A binder for this site has to satisfy two chemistries at once. The exposed strands of the target offer greasy and aromatic side chains that reward close nonpolar packing, but positive and negative charges sit among them, and a charge buried without a partner is costly. The strand edge also offers backbone groups that look for hydrogen bonds.

The target is the AMIN-like domain-containing protein from Verrucomicrobiota bacterium, and the binder is a 67-residue minibinder. Every structure and every effect on binding described here is computed, not measured in an experiment, so whether any of these designs really binds is unknown.

Target sequence: MLVQKAEIACCEGYDRIVFAFEGFHHPTWKVRYVHAPIQQCASGNNIAVTGNAFLQISMDTAQAHTDAGQPTITERDRHLNCRNLKQLVLTCDFEAKVGFVLGLASKKPYRLIELQNPTRLVVDVKN

Starting binder sequence: QVDILLKGGKLDPEAYAKSSVKIRAFLPADDDDDPEAVAAYRASPEYKALLAIAEKRGDERQLELLN

Folding the sequences together gives this model.
Amino acid sequence: MLVQKAEIACCEGYDRIVFAFEGFHHPTWKVRYVHAPIQQCASGNNIAVTGNAFLQISMDTAQAHTDAGQPTITERDRHLNCRNLKQLVLTCDFEAKVGFVLGLASKKPYRLIELQNPTRLVVDVKN
Amino acid sequence: QVDILLKGGKLDPEAYAKSSVKIRAFLPADDDDDPEAVAAYRASPEYKALLAIAEKRGDERQLELLN
């Protein structure tokens, strides 16, 4: 699946990230809290992420670039001003795996919503 | 679409029941391998509402997401 876009909304009660995909199918995804250090999947290099809690969103089988090699997620490290969500980082786009990490001010409950037309995955984190 | 389902940030079960949206309810912040966190998740009103509707509808994808 092609990950085309990641959009942020700072809402009342939760901060929202919407991932848009090309096609009709969602990738296999996993979401879990992880501990620093946050590392780029291919290089192993540490990535500085703001926050006191880190939520990892993993997607398999997915890519964040076109077959011609053009990035679809052009802003790979985004600093944000939501109540809880402070940073969104693309940590992996390698071997059909796409990974993001959210830098959060505090560790809070989260939920996932699968949408169609267009195909999207919504991640809400309580703030 | 999603905003119709959420009134004041809380799931509206009636709006959800009329939709084709698939939701995994809010998980506690604890590790999802933690038995206490899993028990708290499954006791939550949001989980119970989603489960009841998914079972009535025979919605296999929604049941899978809740598991």

In the starting model, binder Lys22 and Arg24 pair through their backbones with target Glu114 and Leu112. Binder Ile23 packs on target Ile113, and binder Phe26 lies across target Pro109, Tyr110, Arg111, Asp124 and Lys126. Salt bridges join binder Asp3 to target Arg16, binder Glu46 to target Arg111, and binder Arg61 to target Glu114. Binder Leu65 covers target Trp29. Each mutant below is compared with the parent sequence, the best design so far, and replaces it only if its predicted binding is stronger.

Q: Binder residue 21 sits in the loop just before the strand. What does V21A do?

A: The substitution is predicted to boost binding, so it joins the parent sequence. Val21 packs on target Leu115, while Ala21 makes only light contact with target Ile113, Glu114 and Leu115. Perhaps a smaller side chain fits more easily here, though the contacts alone don't show a gain.

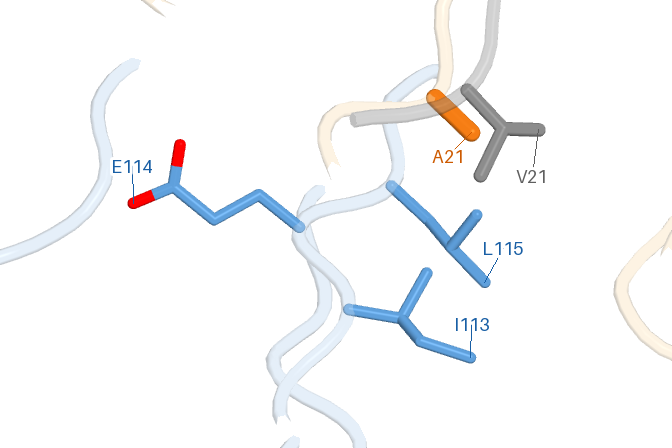
Close-up of V21A, with the old side chain in gray, the new one in orange and target Ile113, Glu114 and Leu115 in blue. Each close-up shows one of several predicted models, with close polar atoms joined by dashes; the text counts only contacts that most of the models share.

Q: What follows from L6E + G9Q + E46R, two loop substitutions and one on helix 3?

A: This mutant is a far poorer predicted binder, and the parent sequence stands. Leu6 packs on target Arg111, Gly9 lightly touches target Tyr14 and Arg111, and Glu46 forms a salt bridge with Arg111. In the mutant, the model finds no reliable placement for the binder. E46R sets a positive charge where a negative one met Arg111, which may contribute, but the three effects can't be separated.

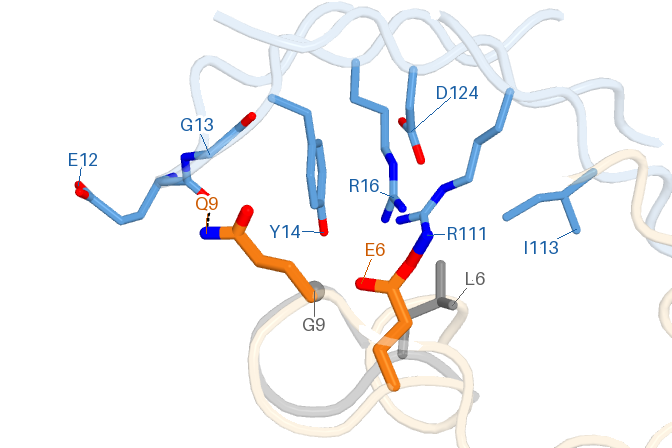
Close-up of L6E and G9Q, with target Glu12, Gly13, Tyr14, Arg16, Arg111, Ile113 and Asp124.

Q: How does L6Y + A21Q + A25R, all in binder loops, compare with the parent sequence?

A: Predicted binding is much weaker, and the substitutions are dropped. Before the change, Leu6 packs on target Arg111, Ala21 lies lightly against Ile113, Glu114 and Leu115, and Ala25 grazes Tyr110 and Arg111. Afterwards no dependable pose remains. All three new side chains are larger, and A25R brings a positive charge near Arg111; either could matter, and the mutant doesn't say which does.

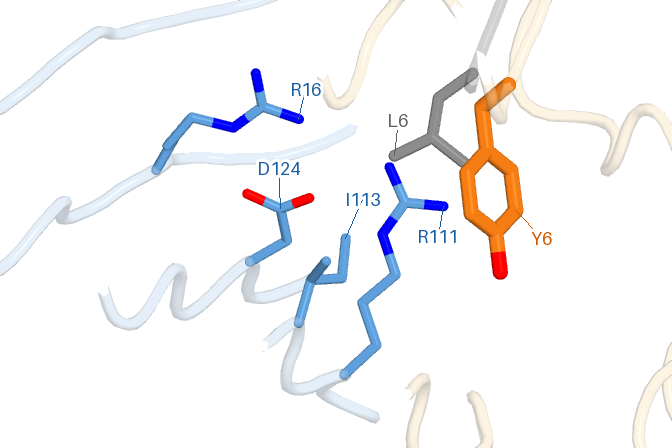
Close-up of L6Y, with target Arg16, Arg111, Ile113 and Asp124.

Q: Residue 25 lies in the loop right after the binder's strand. What is the effect of A25P?

A: The modelled interaction gets stronger, and Pro25 is carried forward. Residue 25 itself still only grazes target Tyr110 and Arg111. Around it, Lys22 now packs on Glu114, and Arg24 packs on Tyr110 and hydrogen-bonds to its backbone. In exchange, Leu27 loses its packing and backbone hydrogen bond with Tyr110, and Glu46 loses its salt bridge with Arg111. This mixed ledger doesn't explain the gain.

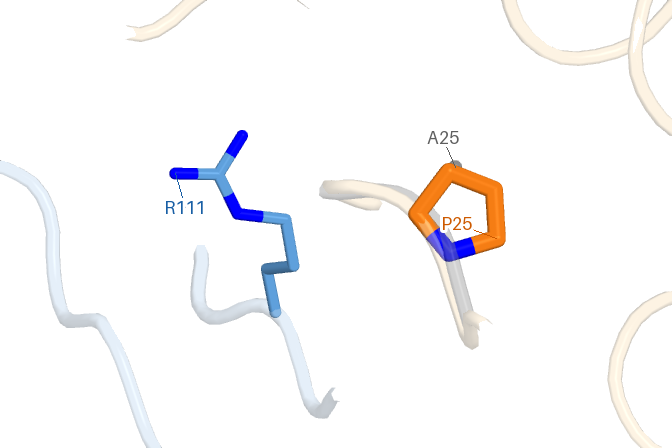
Close-up of A25P, with target Arg111.

Q: What happens with A21R + F26I + A29I, spread over the loops on either side of the strand?

A: Binding is predicted to diminish sharply, so none of the three is kept. The binder shifts on the target. Phe26 gives up its broad contact with Pro109, Tyr110, Arg111, Asp124 and Lys126, and Ile26 lands instead on Trp29, Leu112 and Glu114. Arg21 and Ile29 hold no steady contact, and Lys22 loses its backbone bond to Glu114. Losing the aromatic ring at 26 is a plausible factor, but the substitutions were made together.

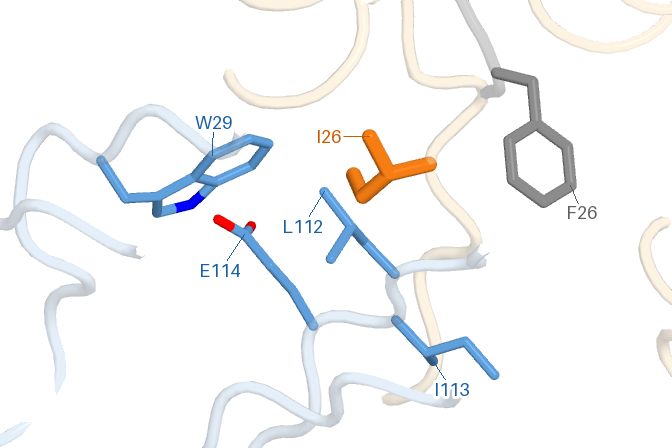
Close-up of F26I, the old binder laid onto the new pose, with target Trp29, Leu112, Ile113 and Glu114.

Q: Residue 65 is on helix 4. Does L65K help or hurt?

A: It hurts: the mutant is a poorer predicted binder, and Leu65 stays. Leu65 packs on target Trp29, whereas Lys65 turns to Glu114, packing on it and forming a salt bridge. Val2 also loses its packing on Arg16, and Arg24 its packing on Trp29. A likely reading is that the new charge pair doesn't repay the lost nonpolar cover on Trp29.

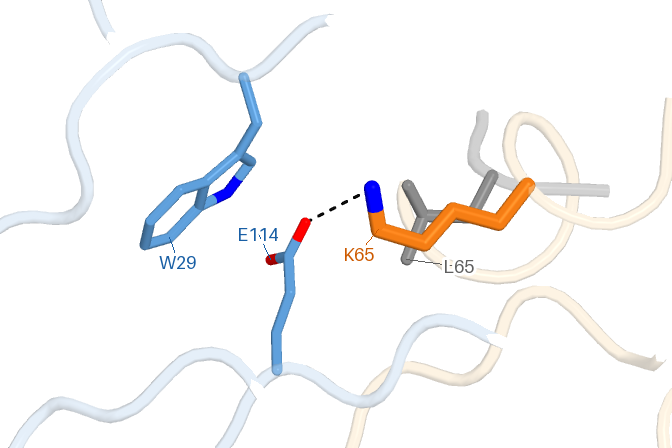
Close-up of L65K, with target Trp29 and Glu114.

Q: What does P25W do in the loop after the strand?

A: Predicted binding is far weaker, and Pro25 is retained. Pro25 only brushes target Tyr110 and Arg111; with Trp25 the model offers no pose to trust. The bulk of tryptophan is probably too much for this spot.

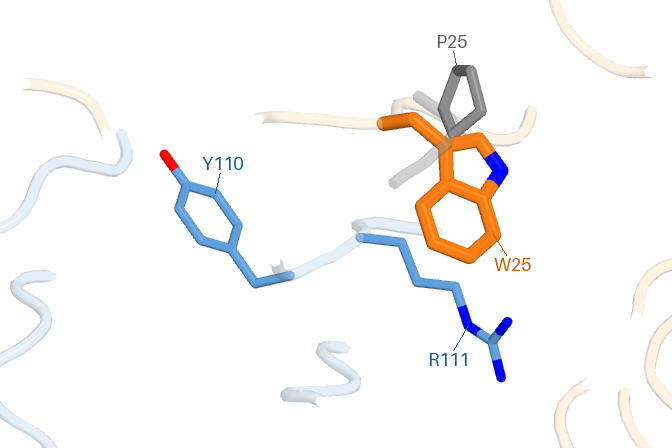
Close-up of P25W, with target Tyr110 and Arg111.

Q: How does R24L + F26W + L27M, running from the strand into the loop, change the prediction?

A: The mutant is a better predicted binder and becomes the parent sequence. Leu24 keeps the packing on Trp29 and Leu112 and the backbone pairing with Leu112, but gives up Arg24's contacts with Tyr110. Trp26 covers all that Phe26 did and adds Val125. Met27 packs on Tyr110 and pairs with its backbone, where Leu27 made only slight contact. Leu6 also reaches Ile113. The larger aromatic surface at 26 may help, but the gain belongs to the set.

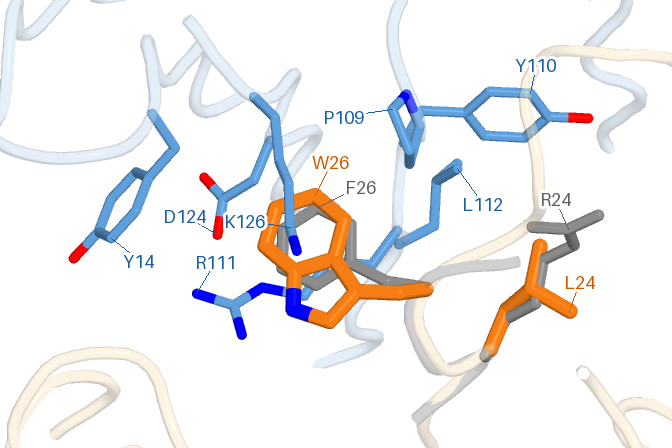
Close-up of F26W and R24L, with target Tyr14, Pro109, Tyr110, Arg111, Leu112, Asp124 and Lys126.

Q: Residue 61 is on helix 4. What is the result of R61I?

A: Binding is predicted to diminish greatly, and Arg61 remains. Arg61 forms a salt bridge with target Glu114, and with Ile61 no convincing pose survives. Isoleucine has no charge to offer, which probably leaves Glu114 without its partner.

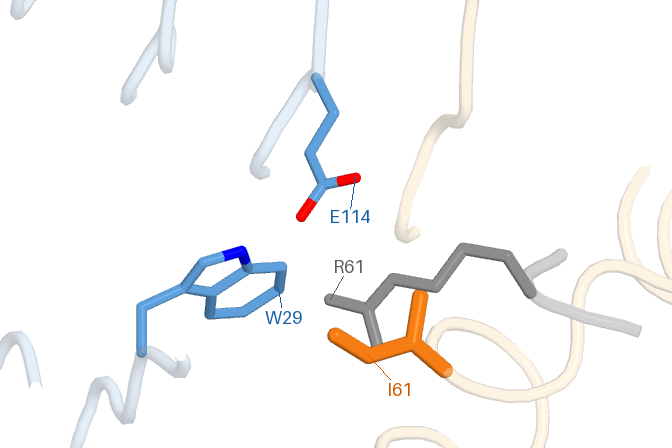
Close-up of R61I, with target Trp29 and Glu114.

Q: Lys22 opens the binder's strand. How does K22P fare?

A: The modelled interaction gets weaker, and Lys22 is kept. Oddly, Pro22 is still modelled with both the backbone hydrogen bond to target Glu114 and the packing on it. Nearby, Ala29 trades its packing on Pro109 for a backbone hydrogen bond to Lys107. These contacts don't account for the drop.

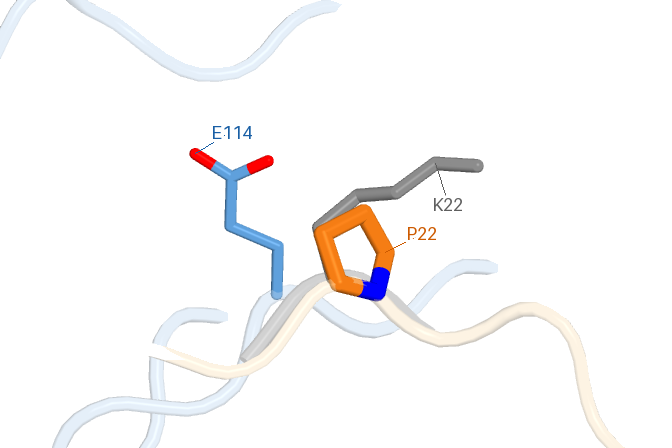
Close-up of K22P, with target Glu114.

Q: What does L6E do when made alone?

A: Predicted binding is about the same, so the parent sequence is unchanged. Leu6 packs on target Arg111 and Ile113; Glu6 forms a salt bridge with Arg111 instead, and Gly9 loses its backbone hydrogen bond to that residue. The opposite charges plausibly make up for the lost packing. Glutamate at 6 is therefore tolerated here, which suggests it was not enough by itself to undo the earlier triple mutant, although the parent differs.

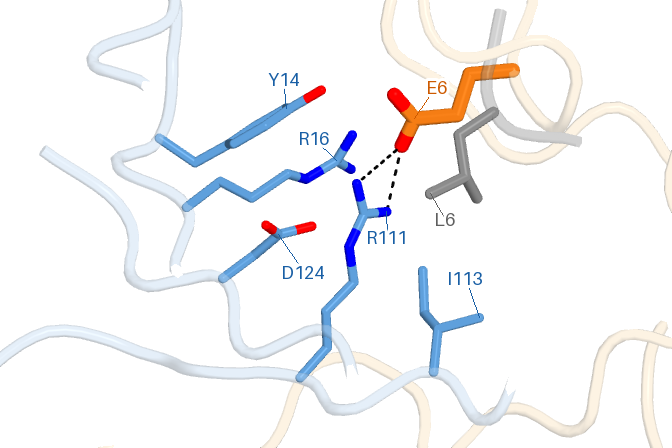
Close-up of L6E, with target Tyr14, Arg16, Arg111, Ile113 and Asp124.

Q: Residue 24 is in the strand. What comes of L24Y?

A: It makes a poorer predicted binder, and Leu24 stays. Tyr24 keeps the packing on target Trp29 and Leu112 and the backbone pairing, and even adds packing and a hydrogen bond to Glu114. Ser20 gains packing on Gln116. However, Leu6 loses Arg111 and Ile113, and Gly9 its bond to Arg111. The larger side chain may cost more elsewhere than it gains locally.

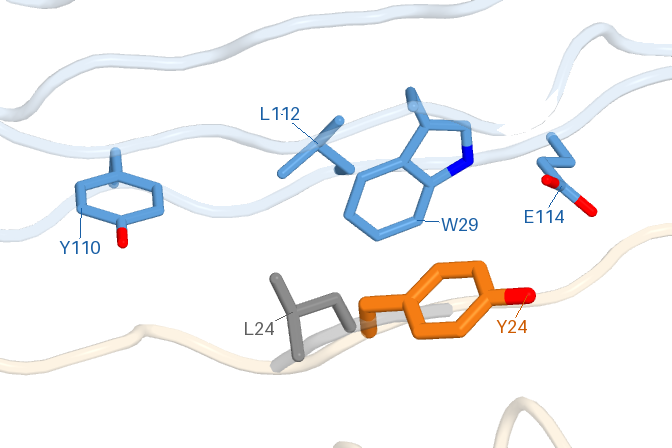
Close-up of L24Y, with target Trp29, Tyr110, Leu112 and Glu114.

Q: Does M27F, in the loop past the strand, alter the outcome?

A: Hardly: predicted binding is level with the parent sequence, which keeps Met27. Both side chains pack on target Tyr110, and both residues pair with its backbone. Two large nonpolar side chains seem to serve equally well.

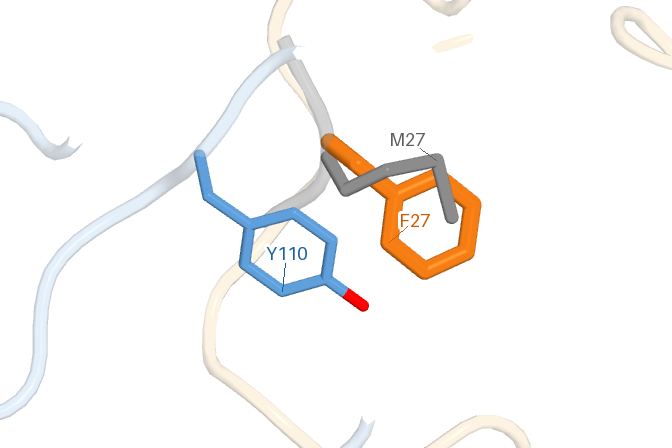
Close-up of M27F, with target Tyr110.

Q: What is the effect of E46L on helix 3?

A: Predicted binding is weaker, and Glu46 is retained. Glu46 only lightly touches target Arg111 in this parent, and Leu46 has no lasting contact. Leu6 loses Arg111 and Ile113, and Gly9 its hydrogen bond to Arg111, while Val2 gains Ile113 and Ser20 gains Gln116. A negative charge near Arg111 may be useful even without a firm salt bridge.

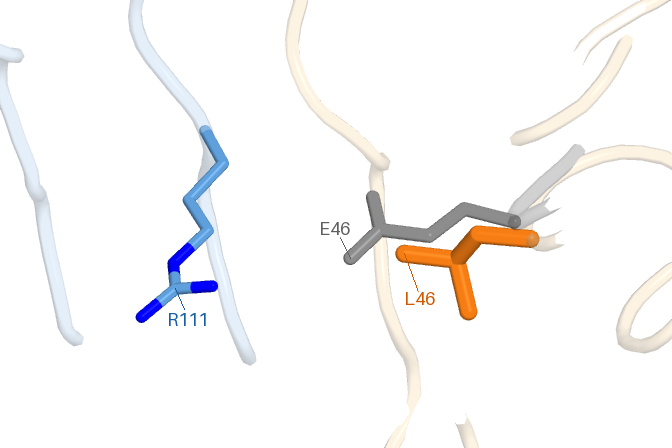
Close-up of E46L, with target Arg111.

Q: And L6P, in the first loop?

A: The substitution is predicted to diminish binding, so Leu6 stays. Leu6 packs on target Arg111 and Ile113, while Pro6 has only faint contact with Tyr14 and Arg16. The smaller proline offers neither leucine's reach nor glutamate's charge, a likely reason for the loss.

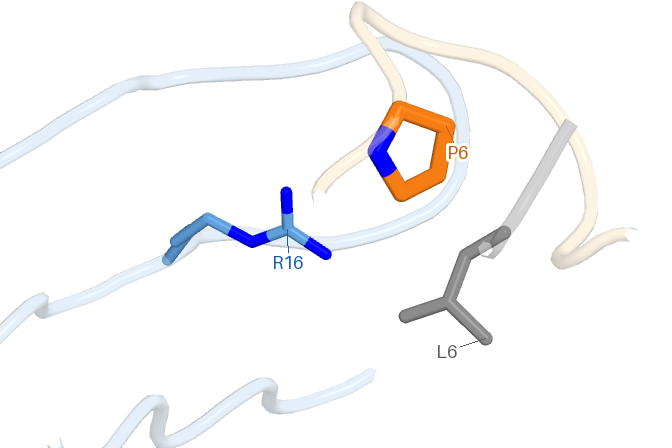
Close-up of L6P, the old binder laid onto the new pose, with target Arg16.

Q: What does A21L do in the loop before the strand?

A: The mutant is a poorer predicted binder, and Ala21 is kept. Leu21 packs on target Leu115, more than Ala21 manages, yet Gly9 loses its backbone bond to Arg111 and Ala29 its packing on Pro109. As with valine earlier, added bulk at 21 seems to cost more than its local contact returns.

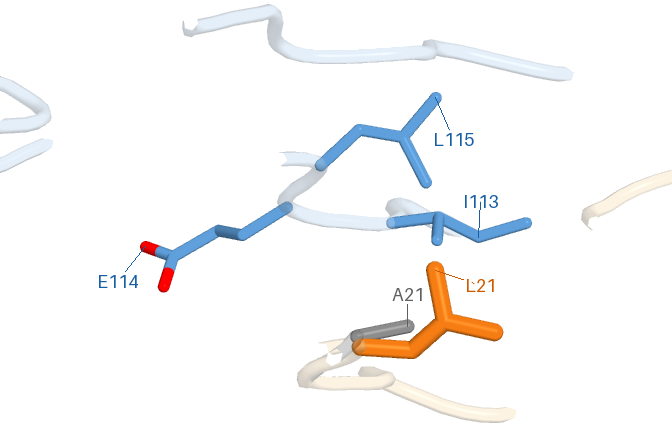
Close-up of A21L, with target Ile113, Glu114 and Leu115.

Q: Residue 23 is in the middle of the strand. How does I23F compare?

A: The modelled interaction gets stronger, and Phe23 enters the parent sequence. Both side chains pack on target Ile113, though Leu6 no longer reaches it. The larger, aromatic phenylalanine may simply offer Ile113 more nonpolar surface.

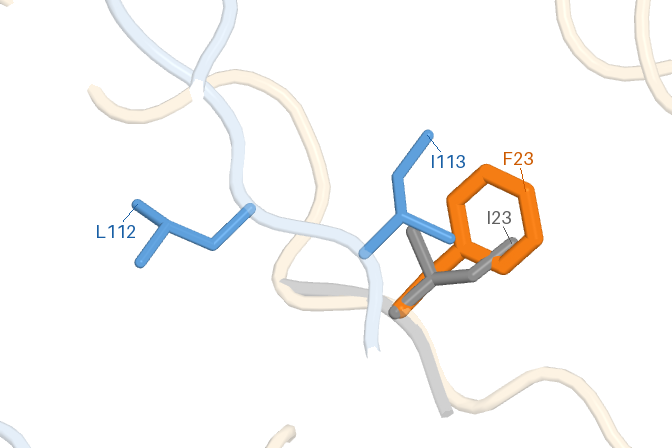
Close-up of I23F, with target Leu112 and Ile113.

Q: What does K22H change at the start of the strand?

A: Predicted binding barely moves, and Lys22 stays. His22 keeps the backbone hydrogen bond to target Glu114 but not the packing on it, while Glu46 regains its salt bridge with Arg111. The two changes may offset each other.

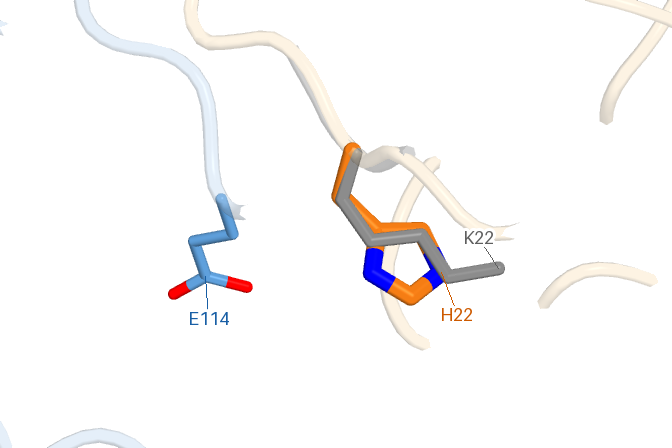
Close-up of K22H, with target Glu114.

Q: Which design is the overall best?

A: It is the I23F mutant, which also carries V21A, A25P, R24L, F26W and L27M. It is predicted to bind far more strongly than the starting design, with a confidently modelled interface.

Final binder sequence: QVDILLKGGKLDPEAYAKSSAKFLPWMPADDDDDPEAVAAYRASPEYKALLAIAEKRGDERQLELLN

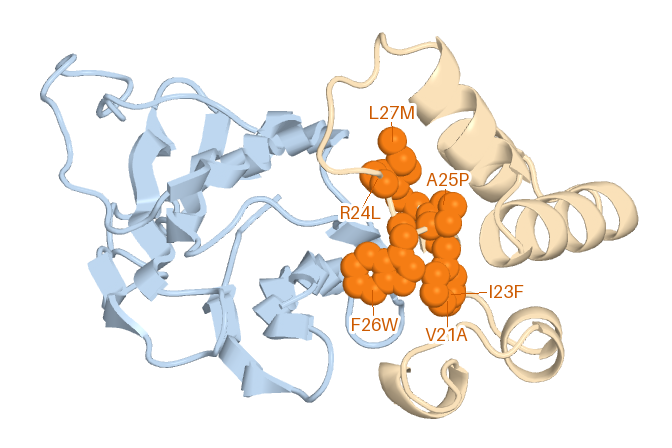
The whole final complex, target in pale blue and binder in pale orange, with the side chains that differ from the start as orange spheres.

Q: What does this target want from a binder?

A: The predictions favor a nonpolar strand flanked by well-placed charges. At 23, phenylalanine does better than isoleucine against target Ile113; at 24, leucine does better than tyrosine beside Trp29 and Leu112. Position 26 appears to want a broad aromatic side chain over Pro109, Tyr110 and Arg111, though it was only changed in company. Position 27 accepts methionine or phenylalanine on Tyr110, and 65 needs leucine rather than lysine on Trp29.

Among the charges, Arg61 opposite Glu114 looks essential, and Glu46 near Arg111 is worth keeping. Position 6 takes leucine or glutamate, but not proline. Position 22 takes lysine or histidine, and again proline is worse. Keep 21 small, since alanine does better than valine or leucine, and keep proline at 25, where tryptophan is badly tolerated. Avoid bulk in these tight loops, and avoid trading nonpolar cover on Trp29 for a new charge. Arginine at 21, 25 or 46 and isoleucine at 29 appear only in failed combinations, so the case against each remains tentative.